The target is a DUF2007 domain-containing protein from Cyanobacteriota.

Target sequence: MEQTHKIIEFPNLPLAVYREIAAHLRQLEGVSVDLIPQTSSEFDYYQSQIAGLSVSWTSDAETRVKQILDYYKNRY

Starting minibinder: GLSEEEIFERFLEYVRKKKGEELAEEIKKKSKNLEEFFNFLEKYDPYLGKVLKKELVERIKEGNEEVLNALFQVILEAAKEAYEKYKLQ

Modelled complex:
Amino acid sequence: MEQTHKIIEFPNLPLAVYREIAAHLRQLEGVSVDLIPQTSSEFDYYQSQIAGLSVSWTSDAETRVKQILDYYKNRY
Amino acid sequence: GLSEEEIFERFLEYVRKKKGEELAEEIKKKSKNLEEFFNFLEKYDPYLGKVLKKELVERIKEGNEEVLNALFQVILEAAKEAYEKYKLQ
Repeated sequence: MEQTHKIIEFPNLPLAVYREIAAHLRQLEGVSVDLIPQTSSEFDYYQSQIAGLSVSWTSDAETRVKQILDYYKNRY
Repeated sequence: GLSEEEIFERFLEYVRKKKGEELAEEIKKKSKNLEEFFNFLEKYDPYLGKVLKKELVERIKEGNEEVLNALFQVILEAAKEAYEKYKLQ
């Protein structure tokens, strides 16, 4: 089973937007997304508590995953 | 562009598809319009509510349904979190 795994990071991105990206990617079959928490205990739970996304996709989904990520990269 | 009433109705339709009519009607009962709905979310979490409201305005202007649905999912999750917080009063 062909799968690609990547960690995707956006500078200074609100939690709500990370949740939006994850929800968008999860619409695709063959895609798994996890939010990666910040390692610092000093961050507010509802703010920049997320360091990035852990994204896995099958080869069939790769083109759409890249298109979705590019959409957000061009805006943030 | 879409009116606030049309936007709210589109969100309620998304909720009906994802979680059923009961939750959509509950939201409609508790918030008569989009403004009142986001005032409620901002009361729960002002930062989250403000970011989601800003994102919604931008996504509506773009007209991309796939992106809008992803945002609606997060808004729905936030609404459920807020309802859960206030259930125990």

All structures and binding effects described here are computed, not measured.

## Trial 1: L48E, I60V, A78F

Swapping in L48E, I60V and A78F is predicted to make a stronger binder. On binder helix 4, Leu48 rests against target Ala16, whereas Glu48 hydrogen-bonds to the backbone of target Leu15 and Ala16. On helix 5, Ala78 only grazes target Arg19, while the larger Phe78 covers both it and Ala16. Binder position 60 has no lasting contact either way. The new hydrogen bonds and ring packing may share the credit, and this variant becomes the incumbent, the design to beat.

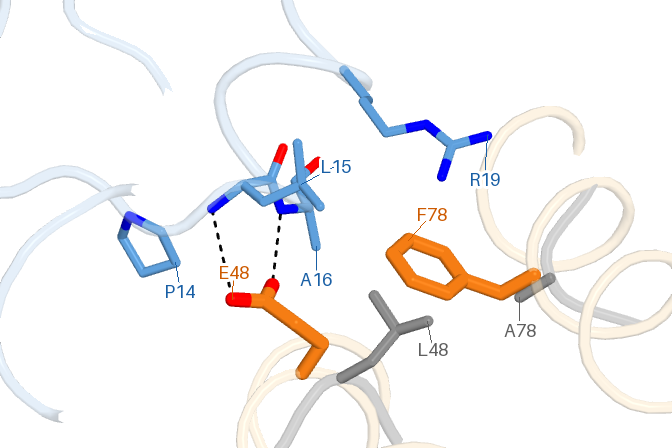
L48E and A78F beside target Pro14, Leu15, Ala16 and Arg19, with old side chains gray, new ones orange and target residues blue. These views use one predicted model apiece and draw its polar contacts as dashes; some don't hold up in repeat predictions, and the text doesn't count them.

## Trial 2: E55L

The prediction is that E55L strengthens binding. Binder Glu55 hydrogen-bonds to target Tyr76 but lies near the like charge of target Glu20. Leucine instead settles against target Ala16 and Val17. Relief of repulsion and nonpolar contact plausibly outweigh the lost bond, and the swap is kept.

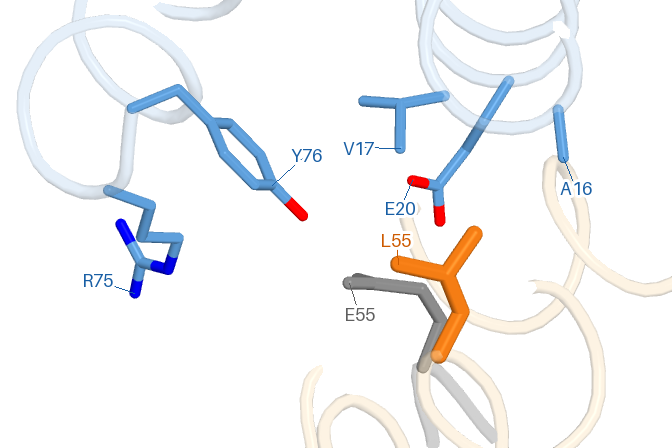
E55L beside target Ala16, Val17, Glu20 and Tyr76.

## Trial 3: L55Y, E58D

Of the incumbent and the L55Y/E58D variant, the better predicted binder is the incumbent, by far. Binder Tyr55 keeps target Val17 but loses Ala16, and the shorter Asp58 gives up a faint contact with target Tyr76. Binder Ala70 also leaves target Ala23. The bulky ring may unsettle the helices, though these small losses hardly explain so large a drop.

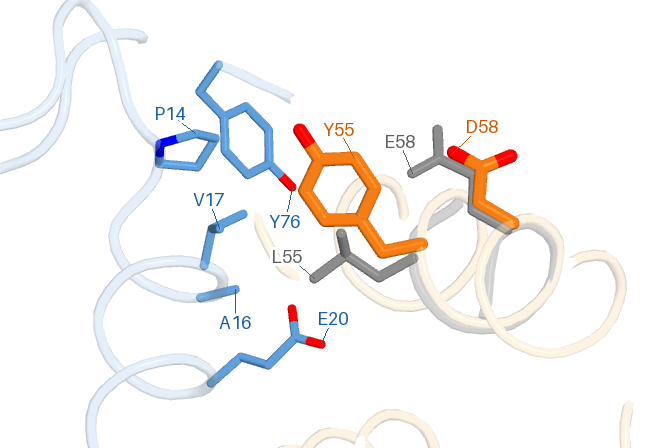
L55Y and E58D beside target Ala16, Val17 and Tyr76.

## Trial 4: V57P, E66D

Against the incumbent, the V57P/E66D variant is modelled to bind tighter. Binder Asp66 retains the salt bridge to target Arg64 and trades contact with His24 for a backbone-mediated hydrogen bond with Gln27. Binder position 57 stays off the interface, but proline can bend a helix.

Packing shifts too: binder Tyr47 meets target Pro14 and binder Val74 meets target Ala16, while binder Val51 and Leu55 lose contacts. The binder may be seated better, through either swap, and both are carried forward.

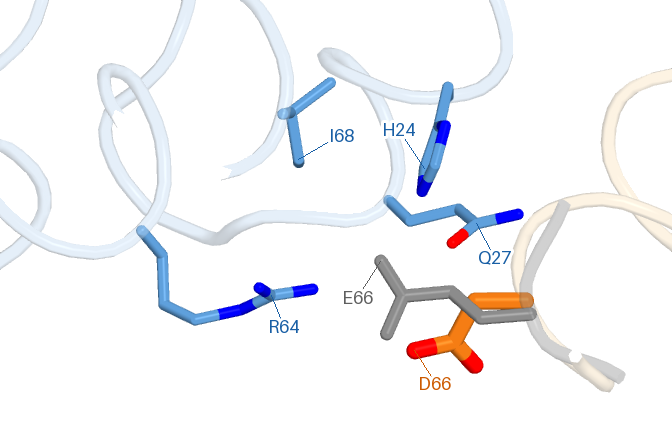
E66D beside target His24, Gln27 and Arg64.

## Trial 5: N69I, E77P, F78L

With N69I, E77P and F78L, the binder is expected to be poorer than the incumbent. Binder Leu78 loses the ring's hold on target Leu15, Ala16 and Arg19, and binder Glu81 loses its salt bridge to that arginine. Position 69 still only brushes target Gln27. Lost ring packing and distortion of helix 5 by Pro77 are both plausible causes, and the swaps are dropped.

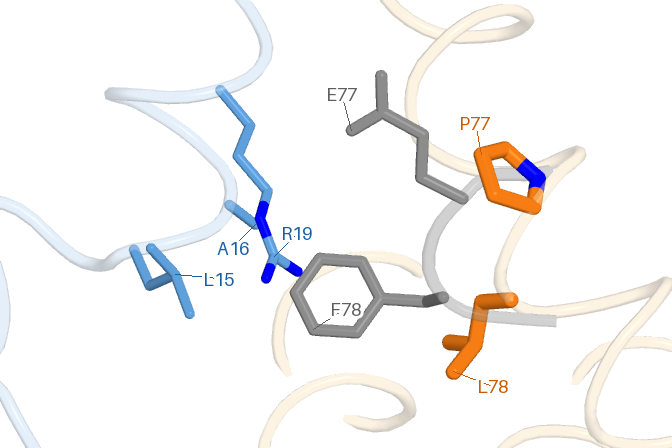
F78L and E77P beside target Leu15, Ala16 and Arg19.

## Trial 6: Y47F, V51Q, N69Q

Together, Y47F, V51Q and N69Q weaken predicted affinity. The ring at binder position 47 moves from target Pro14 to target Tyr46. Binder Gln51 gains a hydrogen bond to the backbone of target Ala16, while binder Glu48 loses its backbone bonds and pairs with target Arg19. Position 69 remains peripheral. Glutamine at 51 may displace a better backbone partner, and the incumbent stays.

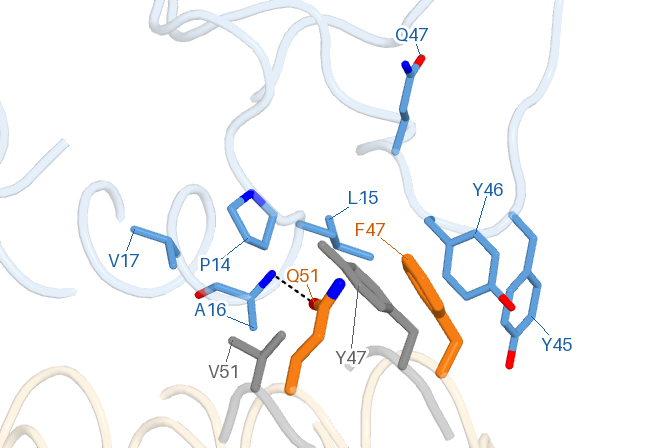
V51Q and Y47F beside target Pro14, Leu15, Ala16 and Tyr46.

## Trial 7: Y47F, D66E, E81D

Swapping in Y47F, D66E and E81D is predicted to leave the binder weaker. Binder Phe47 only skims target Pro14, and Asp81 seems too short to bridge to target Arg19. Binder Glu66 regains target His24, but binder Glu48 and Phe78 loosen from target Leu15. The losses apparently dominate, and no swap is kept.

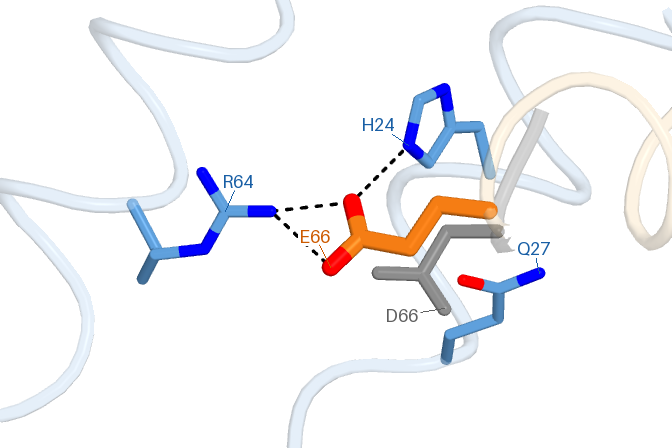
D66E beside target His24, Gln27 and Arg64.

## Trial 8: E81K

The expectation is that E81K weakens binding. Binder Glu81 forms a salt bridge with target Arg19, whereas lysine puts a positive charge beside it. Contacts with target Leu15 and Ala16 also slip. Turning attraction into repulsion is the likely cost, so Glu81 stays.

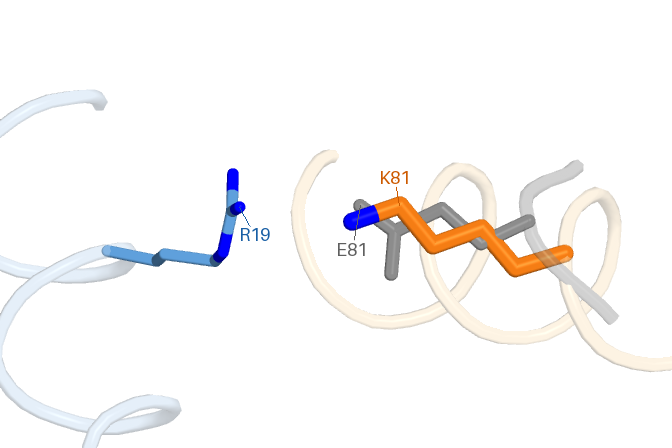
E81K beside target Arg19.

## Trial 9: D66N, E77Q

Between the incumbent and the D66N/E77Q variant, neither is the clearly better predicted binder. Neutral Asn66 on the binder keeps the hydrogen bond with target Gln27 but loses the bridge to Arg64, while binder Gln77 lies more closely against target Arg19. These effects may cancel or both be small, and the incumbent is retained.

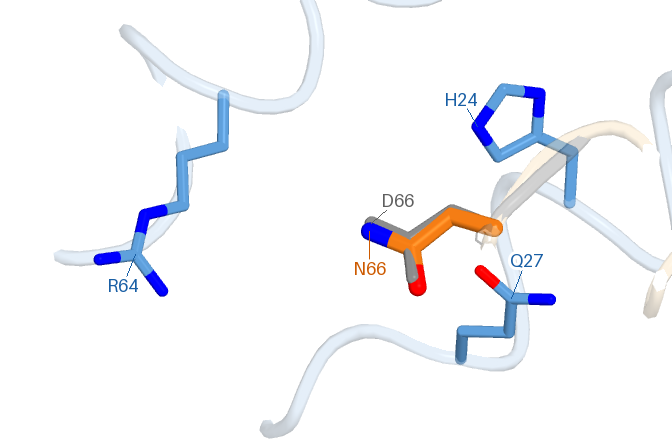
D66N beside target His24, Gln27 and Arg64.

## Trial 10: E48I, R59K, L71Y

Compared with the incumbent, the E48I/R59K/L71Y variant is computed to bind far more weakly. The side chain of binder Ile48 cannot hydrogen-bond to the target backbone, and tyrosine at binder position 71 largely loses leucine's contact with target Glu20. Binder Lys59 preserves the links to target Glu20 and Tyr76, so suspicion falls on the other two swaps. All are discarded.

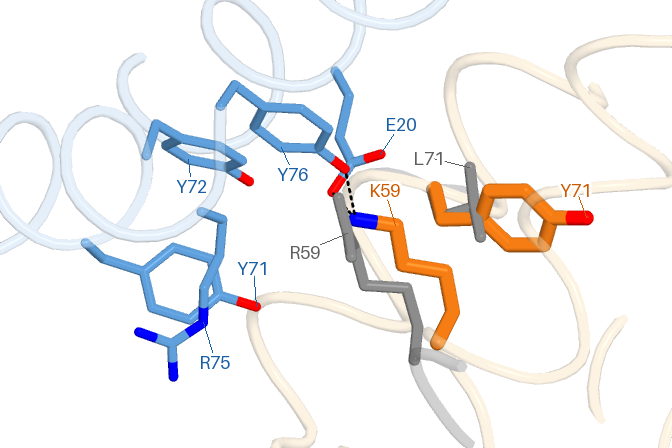
R59K and L71Y beside target Glu20, Tyr71, Arg75 and Tyr76.

## Trial 11: E48D

With E48D, the binder is predicted to be on par with the incumbent. Binder Asp48 still hydrogen-bonds to the backbone of target Leu15 and Ala16. These residues begin a helix, where exposed amide groups typically welcome a carboxylate, so that group probably matters more than side-chain length. The incumbent keeps Glu48.

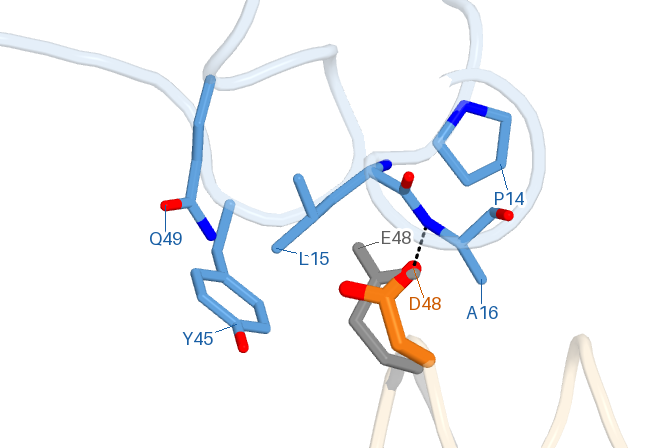
E48D beside target Pro14, Leu15 and Ala16.

## Trial 12: E62Y, E81Y

The pair E62Y and E81Y sharply weakens computed affinity. Binder Glu62 lies against target Tyr71, hydrogen-bonds to it and bridges to target Arg75, but tyrosine scarcely engages either. Binder Tyr81 loses target Arg19 altogether. Removing acidic partners from both arginines probably explains the drop, and the swaps are rejected.

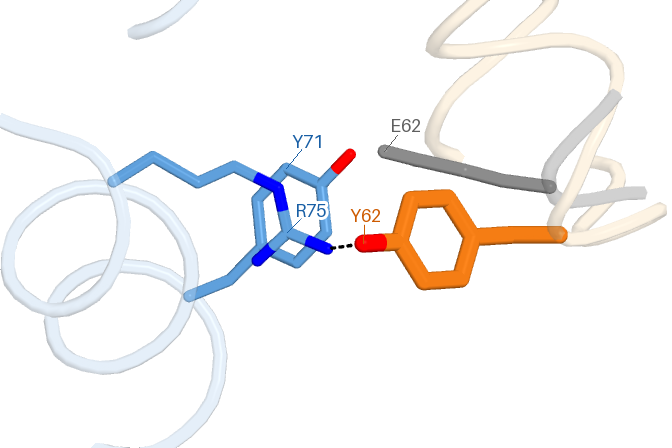
E62Y beside target Tyr71 and Arg75.

## Trial 13: L55V, R59F, Q73E

Swapping in L55V, R59F and Q73E is expected to give a weaker binder. Binder Phe59 lies against target Glu20, Tyr71 and Arg75, but cannot reproduce arginine's salt bridge to Glu20 or hydrogen bond to Tyr76. Binder position 55 remains marginal, and 73 still meets target Ala23. New salt bridges from binder Glu58 and Glu77 apparently fail to compensate, so the incumbent stands.

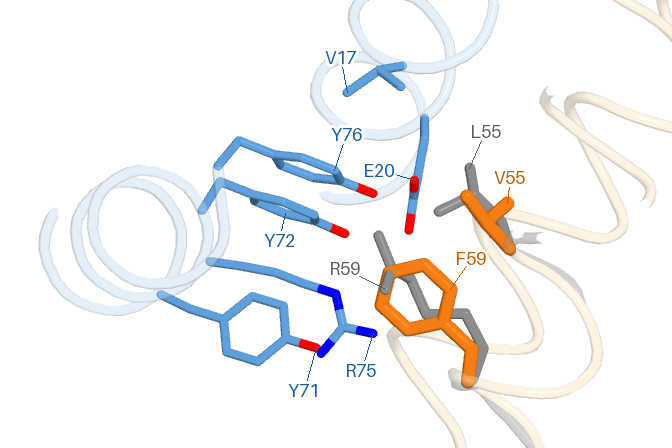
R59F and L55V beside target Glu20, Tyr71, Arg75 and Tyr76.

## Trial 14: E62L, F78W

The prediction is that E62L with F78W greatly weakens binding. Binder Leu62 still touches target Tyr71 but forfeits the hydrogen bond and the bridge to target Arg75. Binder Trp78 holds target Arg19 but loses Leu15 and Ala16, perhaps because the larger ring fits poorly. Either swap could be responsible, and neither is kept.

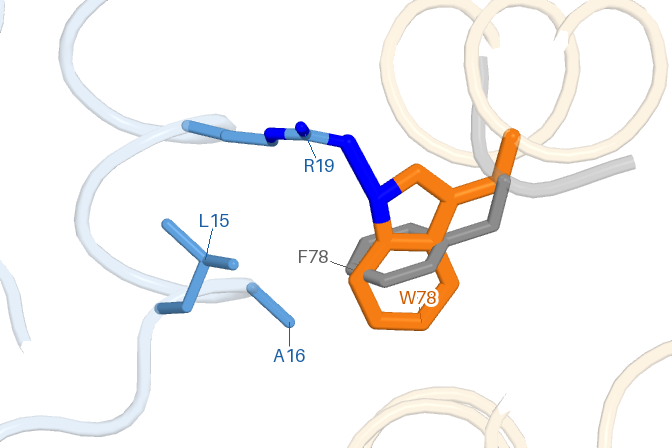
F78W beside target Leu15, Ala16 and Arg19.

## Trial 15: D66E

Of the incumbent and the D66E variant, neither is predicted to bind appreciably better. Binder Glu66 adds a hydrogen bond and packing with target His24 while keeping Gln27 and Arg64, yet the extra contact brings no evident benefit. This suggests that the accompanying swaps drive the loss in trial 7, and that V57P matters more than E66D in trial 4. Asp66 stays.

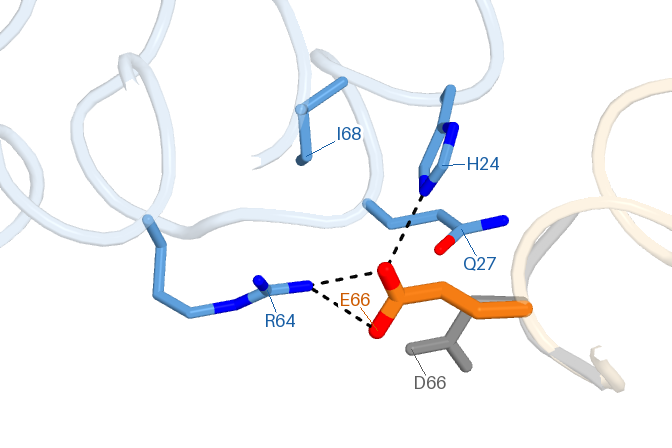
D66E beside target His24, Gln27, Arg64 and Ile68.

## Trial 16: F78I

Set against the incumbent, the F78I variant is modelled to bind more weakly. Binder Phe78 spans target Leu15, Ala16 and Arg19, whereas the shorter, branched isoleucine only grazes Arg19. Binder Tyr47 also drifts from target Pro14 to target Tyr46. This lone swap supports a role for phenylalanine's reach and flat face, and it is not adopted.

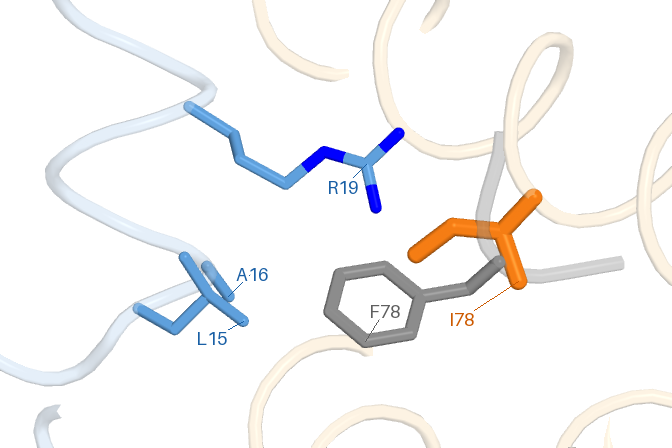
F78I beside target Leu15, Ala16 and Arg19.

## What the target wants

The best design is the trial 4 variant, carrying L48E, E55L, V57P, I60V, E66D and A78F. It is predicted to bind far better than the start, with a confidently modelled interface.

Final sequence: GLSEEEIFERFLEYVRKKKGEELAEEIKKKSKNLEEFFNFLEKYDPYEGKVLKKLLPERVKEGNEDVLNALFQVILEFAKEAYEKYKLQ

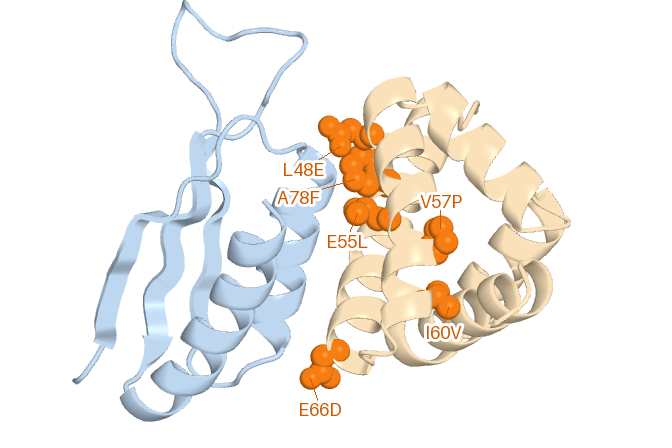
The final complex, with the target pale blue, the binder pale orange and side chains that differ from the start as orange spheres.

The predictions favor a carboxylate, glutamate or aspartate, at binder position 48 for the backbone of target Leu15 and Ala16, and phenylalanine at 78 to cover those residues and Arg19. They also favor complementary charges: binder Glu81 for target Arg19, binder Glu62 for target Arg75, and binder Arg59 for target Glu20, though the last two rest on combined swaps. Leucine suits binder position 55, proline appears useful at 57, and 66 tolerates aspartate, glutamate or asparagine. Binder Tyr47, Val51, Leu52, Val67, Ala70, Leu71, Gln73 and Val74 supply the surrounding packing.

The predictions disfavor glutamate at binder position 55, lysine at 81 and isoleucine at 78. Less certainly, because other swaps accompany them, they argue against leucine or tryptophan at 78, tyrosine at 55 or 71, phenylalanine at 47, and hydrophobic replacements for the charged residues at 48, 59, 62 and 81.